Side-chain recognition between a helical minibinder and a peroxiredoxin

The target was a thioredoxin-dependent peroxiredoxin, one of a family of enzymes that reduce peroxides.

Target sequence: MRNVDKTWRKKGLIMAPLRPGDPAPDFELARDGGGSISLSALRGKPVVLFFYPKDDTKTCTVEAISFSSLSDEFTSAGVALIGISPDSVKSHDRFARKHDLTVVLAADEDKTVVNAYGVWAEKSMYGRKYMGVERTTFLIDPDGIVNRIWEKVKVAGHAEEVLAAAKTLRTD

Starting binder sequence, 68 residues: SAKERRIARLYRYIRMLRRILLAGGLSPGEAHDTRYAIRLLKRVAQMRRVALAAENGEPPPPASDLDQ

Computed backbone of the complex, before any changes:
């Protein structure tokens, strides 16, 4: 654990990695279609947060459509399903309209939430470095506690796996 | 009905993803993900059509449009 603390403190943020059993950082974000969504207002329900890099790229579109195709199953299981990216609300509105998406898209333009969840990371493409969202999904239990984390998500089969995991959190 | 509209949406998703495949320019990983999503959508659509038919007292529909 050499110098992670120095890097985090230089940015003015604490970026401790979340683990199952940790409280999920709270947020209130503007969403597609108007209004806002608050994690703490969702207590009593399991919550799925899927973080993705950017609206209307091919992989992000396939992921959003896959989750949207199962939205009735998430609703029937009493599970809230929210996609989060640093795109604006206007971008989210266009993305949802273009692809007839039914999932909630929350706008983290100032990157506060992606940093709090530790998904804003340095990436590299052909020797160029840039900051971006690492595709990551969190399952949060009805008490607001992180239950499961999928890191560096591969989109094929992911929405089904998340749904199955979320269903294990219904009732007791 | 609302159930019919939700099924129709699934077929719209299939058509959109097929257009993306036909346009080309996908990496092998992107094409894999897209084909997988189409298969998922076909399964969900068929399950919803079967459930709707059963609700209406009808025999289960064949998977004719999903053979491609």
């Amino acid at each position: 654990m050499r110098n992670v603390d120095k890097t985090w403190r230089k940015k003015g943020l604490i970026m401790a990695p979340l683990r199952p059993g940790d409280p999920a950082p709270d947020f209130e974000l503007a969403r597609d279609g108007g209004g806002s969504i608050s994690l703490s207002a969702l207590r009593g329900k399991p919550v799925v947060l899927f973080f993705y890099p950017k609206d209307d790229t091919k992989t992000c579109t396939v992921e959003a459509i896959s989750f949207s195709s199962l939205s009735d199953e998430f609703t029937s299981a009493g599970v809230a399903l929210i996609g989060i990216s640093p795109d604006s609300v206007k971008s989210h509105d266009r993305f949802a309209r273009k692809h007839d998406l039914t999932v909630v898209l929350a706008a983290d333009e100032d990157k506060t939430v992606v940093n709090a969840y530790g998904v804003w990371a340095e990436k590299s493409m052909y020797g160029r470095k840039y900051m971006g969202v690492e595709r990551t999904t969190f399952l949060i239990d009805p008490d607001g506690i992180v239950n499961r984390i999928w890191e560096k998500v591969k989109v094929a089969g992911h929405a089904e796996e998340v749904l199955a995991a979320a269903k294990t959190l219904r009732t007791d | 009905s609302a159930k019919e509209r939700r099924i129709a949406r699934l077929y719209r998703y299939i058509r959109m993803l097929r257009r993306i495949l036909l346009a080309g320019g996908l990496s092998p990983g992107e094409a894999h993900d897209t084909r997988y999503a189409i298969r998922l959508l076909k399964r969900v659509a068929q399950m919803r059509r079967v459930a709707l038919a059963a609700e209406n007292g009808e025999p289960p529909p064949p998977a004719s449009d999903l053979d491609q």

The site lay along a helical stretch of the target from K58 to E73, where nonpolar V62 and I65 gave way to serines and then to acidic D72 and E73. H99, D100 and T102 formed one flank, and V155, A156, G157 and E160 the other. The binder met this surface with two helices and the loop between them.

All structures and binding effects described here came from computational prediction rather than laboratory measurement. Each variant was made from, and compared with, the best design up to that point, called the baseline.

1. R12->Y. Judged against the baseline, this variant's predicted hold on the target was far looser. R12, in the binder's first helix, had formed a salt bridge with target D100. Tyrosine lay against D100 and hydrogen-bonded to the backbone of target K98, but these neutral contacts apparently could not replace the charge pair.

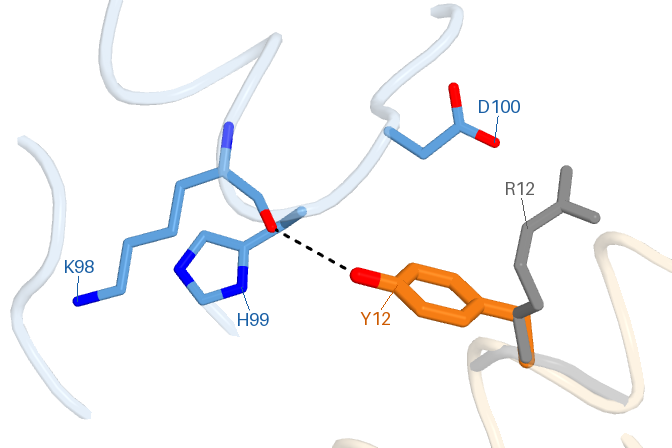
R12->Y beside target K98, H99 and D100, with the old side chain in gray, the new one in orange and target residues in blue. These views use one predicted model apiece and draw its polar contacts as dashes; the description keeps to bonds found in a majority of the models.

2. R9->N. Swapped into the baseline, this mutation was predicted to impair binding severely. In the first helix, R9 had rested against target D100 and T102 and formed a salt bridge with D100. The variant could not be placed reliably on the target, so its contacts were unknown. Asparagine probably lacked both the reach and the charge for this role.

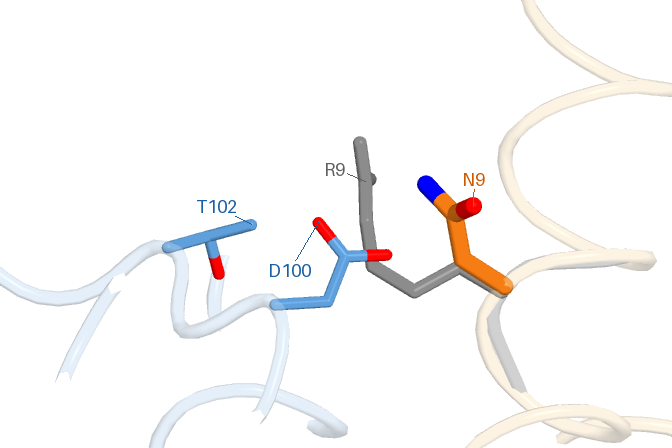
R9->N overlaid on the baseline pose, with target D100 and T102.

3. Y13->F. The binder was now expected to bind much less readily. Its first-helix tyrosine had lain across target I65, S68, S69 and D100 and hydrogen-bonded to the D100 backbone. Phenylalanine kept most of that packing but lost the hydrogen bond and the S69 contact. Since the two side chains differ only by a hydroxyl, that group likely anchored the ring.

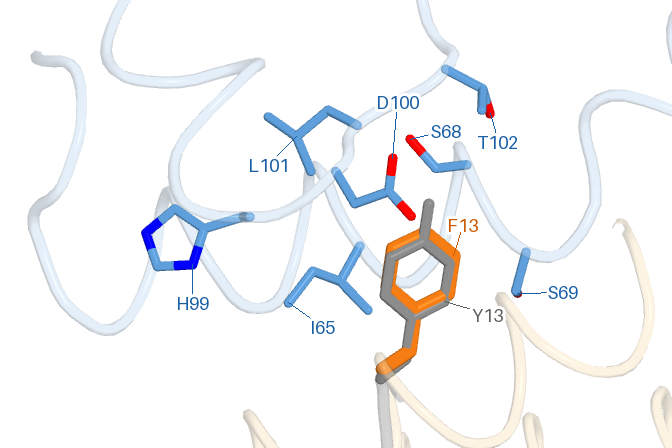
Y13->F among target I65, S68, S69 and H99 through T102.

4. R6->N. The modelled hold was neither appreciably firmer nor looser than that of the baseline, which was retained. Near the start of the first helix, a salt bridge to target D72 became a hydrogen bond to the same residue. Elsewhere, binder L41 gained contact with target I65, while binder Y13 lost contact with target S69. A neutral polar partner for D72 seemed sufficient here.

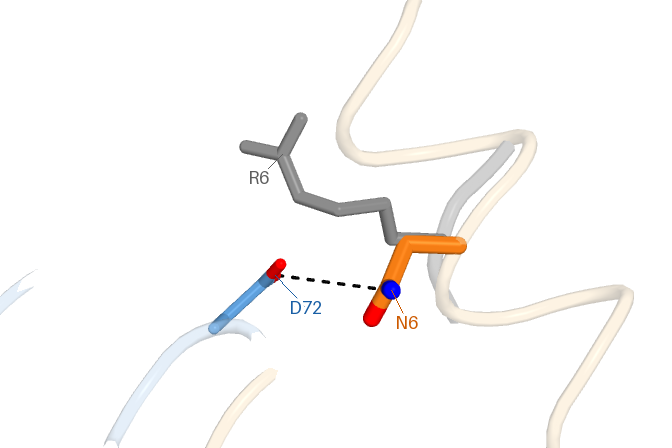
R6->N next to target D72.

5. D33->M. This change sharply weakened computed binding. D33, in the second helix, had touched target V155, and methionine reached T59 and V62 as well. The binder shifted, bringing its Y36 against target V62 and S66. Its R6 switched from target D72 to D100, and its R9 lost both packing and salt bridge with D100. The added nonpolar contact may have come at the cost of the first helix's alignment.

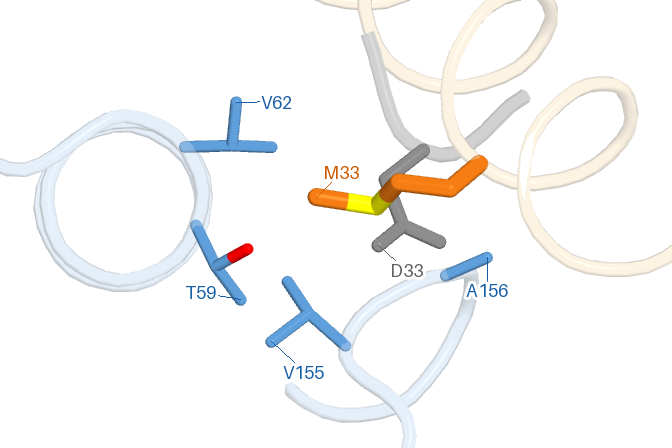
D33->M with target T59, V62, V155 and A156.

6. L40->P. The resulting binder was predicted to engage the target far less readily. L40 had leaned on target E160 from the second helix, and with proline no dependable binding arrangement emerged. Proline lacks the amide hydrogen needed for helical hydrogen bonding, so it plausibly distorted a segment that also carried the binder's Y36 and R43.

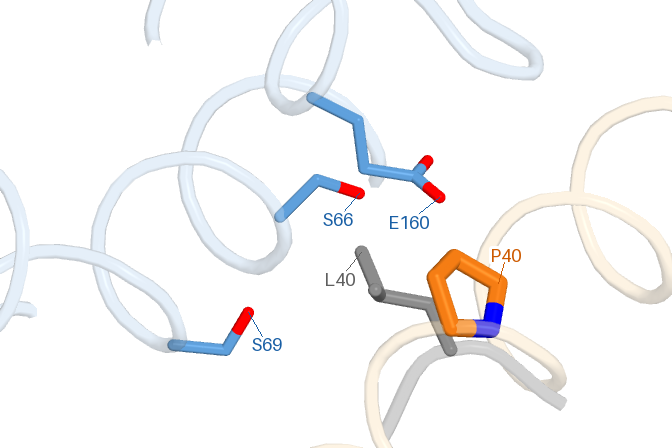
L40->P superimposed on the baseline pose, near target S66, S69 and E160.

7. L40->Y. Compared with the baseline, the predicted grip was much looser. Tyrosine kept the contact with target E160 and added L70, while binder R6 gained packing against target D72. However, binder Y36, L41 and R48 lost their packing against target E160, S69 and D72, respectively. The ring was perhaps too bulky to let the rest of the second helix settle.

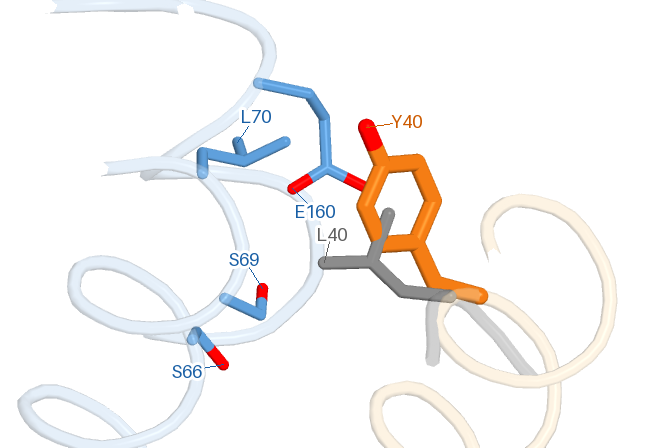
L40->Y facing target S66, S69, L70 and E160.

8. R48->P. Introduced into the baseline, this mutation greatly impaired modelled binding. Late in the second helix, R48 had lain against target D72 and formed salt bridges with D72 and E73. The variant's position on the target was uncertain, which left open whether lost charge pairs, a disturbed helix or something else was responsible.

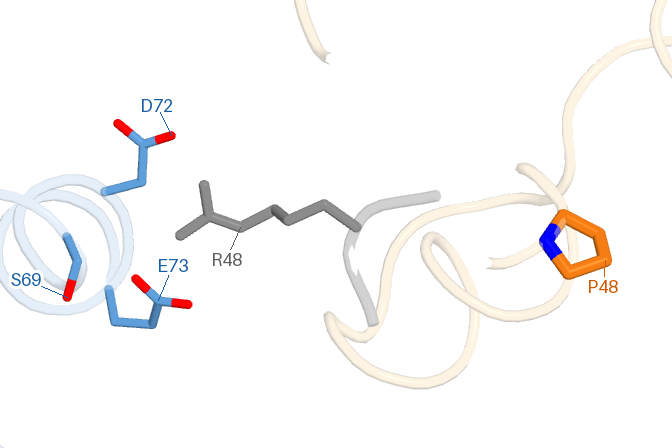
R48->P laid over the baseline pose, with target S69, D72 and E73.

9. D33->L. In the prediction, the binder now bound far less readily. Like methionine, leucine added target T59 and V62 to the V155 contact and displaced the binder. Binder H32 met target A156, and binder Y36 met V62 and S66, but in the first helix R6, R9 and L10 lost their respective contacts with target D72, T102 and S69. The similar results with two nonpolar residues suggested that extra packing here pulled the binder out of register.

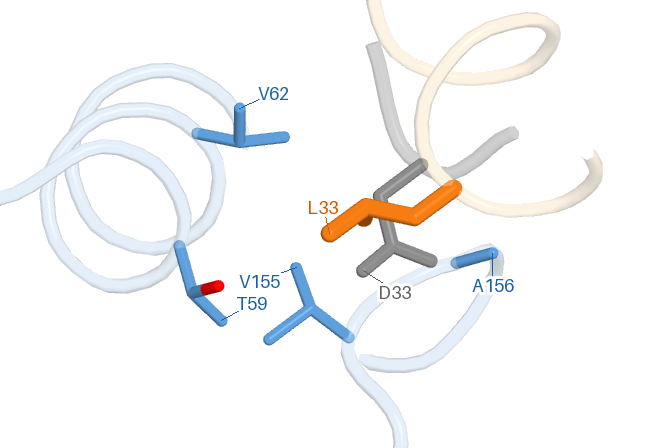
D33->L beside target T59, V62, V155 and A156.

10. M16->I. The predicted hold was firmer, and this variant became the baseline. In the first helix, methionine had contacted target H99. Isoleucine kept that contact and also reached target I65, as did binder L41. A compact, branched side chain probably helped both helices close around this nonpolar residue.

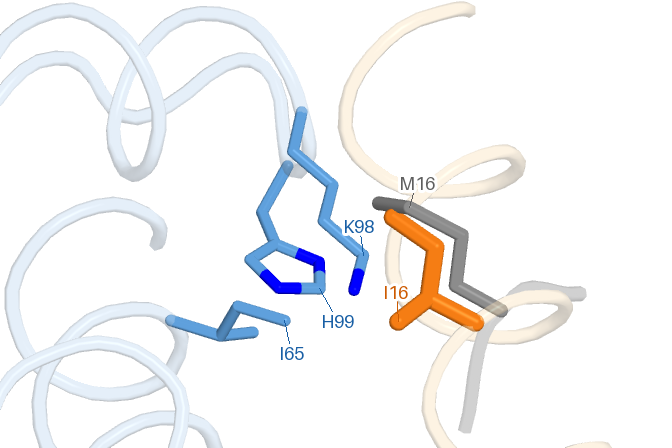
M16->I with target I65, K98 and H99.

11. E30->Y. Added to the new baseline, this mutation strongly reduced expected binding. E30, early in the second helix, only grazed target T59 in that baseline. Tyrosine made fuller contact with T59, but binder Y36 lost its packing against target E160. Either the ring's bulk or the loss of negative charge could have mattered, and the contacts did not clearly explain so large an effect.

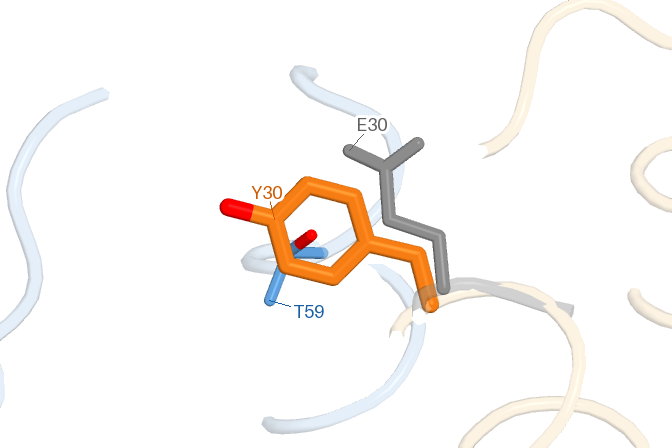
E30->Y next to target T59.

12. L17->R. The binder was now predicted to bind much less readily. From the first helix, L17 had covered target V62 and I65, and no trustworthy placement was found for the arginine variant. Burying a charge against these hydrocarbon side chains would presumably strip away its water without offering a polar partner in return.

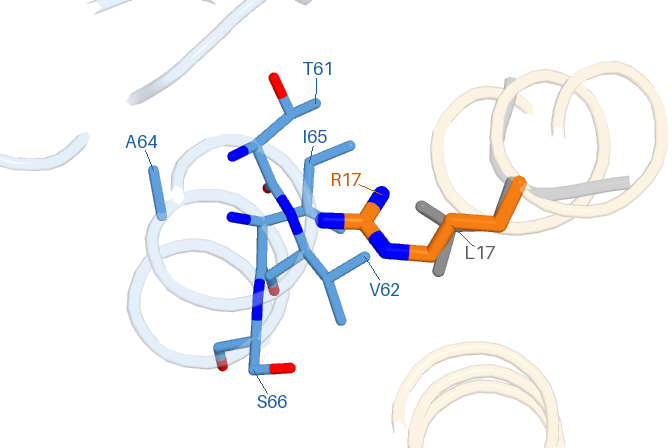
L17->R overlaid on the baseline pose, among target T61, V62, A64, I65 and S66.

13. D33->E. Set against the baseline, the computed hold was about the same, and the mutation was not kept. In this baseline, aspartate touched target V155 and hydrogen-bonded to the A156 backbone. Glutamate touched both and bonded to the V155 backbone instead, while binder L40 gained contact with target L70. Unlike methionine and leucine, it preserved a carboxylate able to pair with the loop's backbone, which may explain the tolerance.

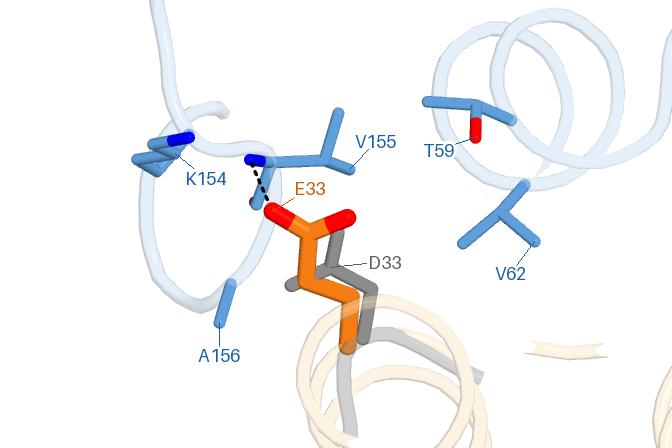
D33->E near target T59, V62 and K154 through A156.

14. R48->P. Placed this time in the baseline containing I16, the mutation left predicted binding essentially unaltered and was not carried forward. The arginine's salt bridge to target E73 disappeared, and proline made no persistent contact. Binder R6, however, gained a salt bridge to E73 and a hydrogen bond to the backbone of target S69. This compensation, perhaps aided by better packing around target I65, could explain why a mutation so costly in the starting design was tolerated here.

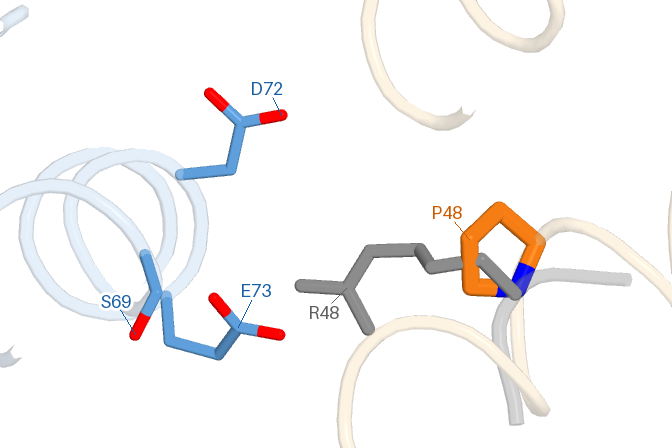
R48->P with target S69, D72 and E73.

15. L41->V. The binder was now expected to bind more readily, and this variant, which retained I16, became the baseline. Leucine had pressed against target I65 and S69 from the second helix, whereas valine only brushed them. The neighbouring binder residue L40 gained contact with target L70. The smaller side chain may have relieved crowding, although the L70 contact alone was an incomplete explanation, having also appeared with D33->E and L40->Y without a net benefit.

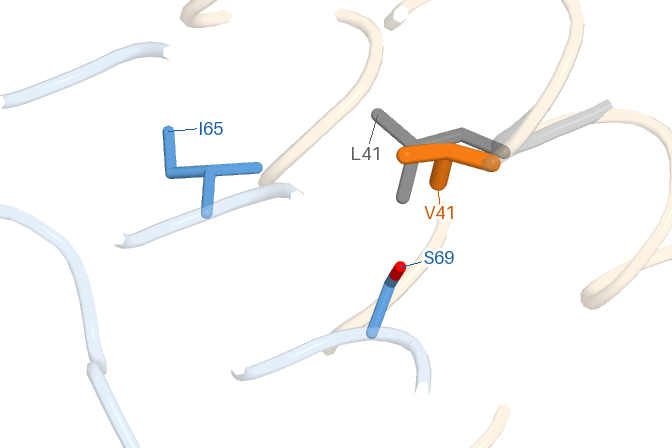
L41->V beside target I65 and S69.

16. E30->R. Relative to the baseline, the modelled hold was far looser. Glutamate had made only glancing contact with target T59, yet the arginine variant could not be positioned with any certainty. Repulsion from nearby target K58 was one possible cause. Together with the tyrosine result, this suggested that the acid's charge or modest size mattered more than its sparse contacts implied.

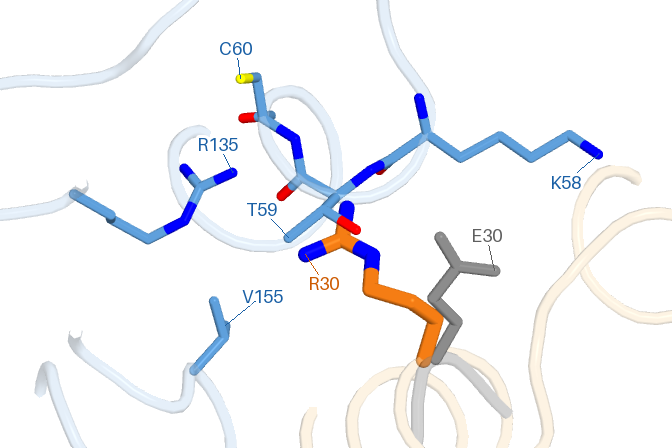
E30->R superimposed on the baseline pose, with target K58, T59, C60, R135 and V155.

The best design overall was M16->I + L41->V. It ranked far above the starting design in predicted binding, and its interface was modelled with confidence.

Final binder sequence: SAKERRIARLYRYIRILRRILLAGGLSPGEAHDTRYAIRLVKRVAQMRRVALAAENGEPPPPASDLDQ

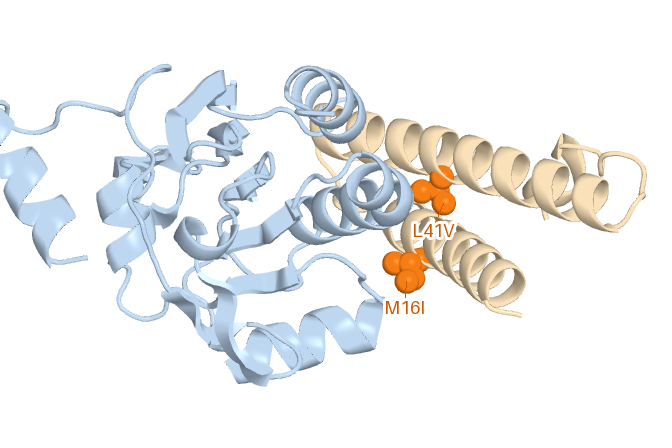
The whole final complex, with the target in pale blue, the binder in pale orange and the side chains from M16->I + L41->V as orange spheres.

The predictions favored a first helix that held target D100 through binder R9 and R12 and the hydroxyl of Y13. Beside that polar anchor, they favored aliphatic side chains over target V62 and I65, with leucine at binder position 17 and isoleucine at 16. On the second helix, they favored the smaller valine at 41, leucine at 40, glutamate at 30, and either acidic residue at 33 to meet the backbone of target V155 or A156. Binder Y36 and R43 engaged target E160, though neither was varied. Contacts with target D72 and E73 were more negotiable, since binder position 6 accepted asparagine and R48 could be replaced once I16 was present.

By the same predictions, the changes to avoid were removing the charges or hydroxyl directed at target D100, putting a charge at binder position 17, placing tyrosine or arginine at 30, making 33 nonpolar, and introducing proline or a bulky ring at 40. The modelled interface favored side chains that let both helices sit well together over those that merely enlarged one local contact.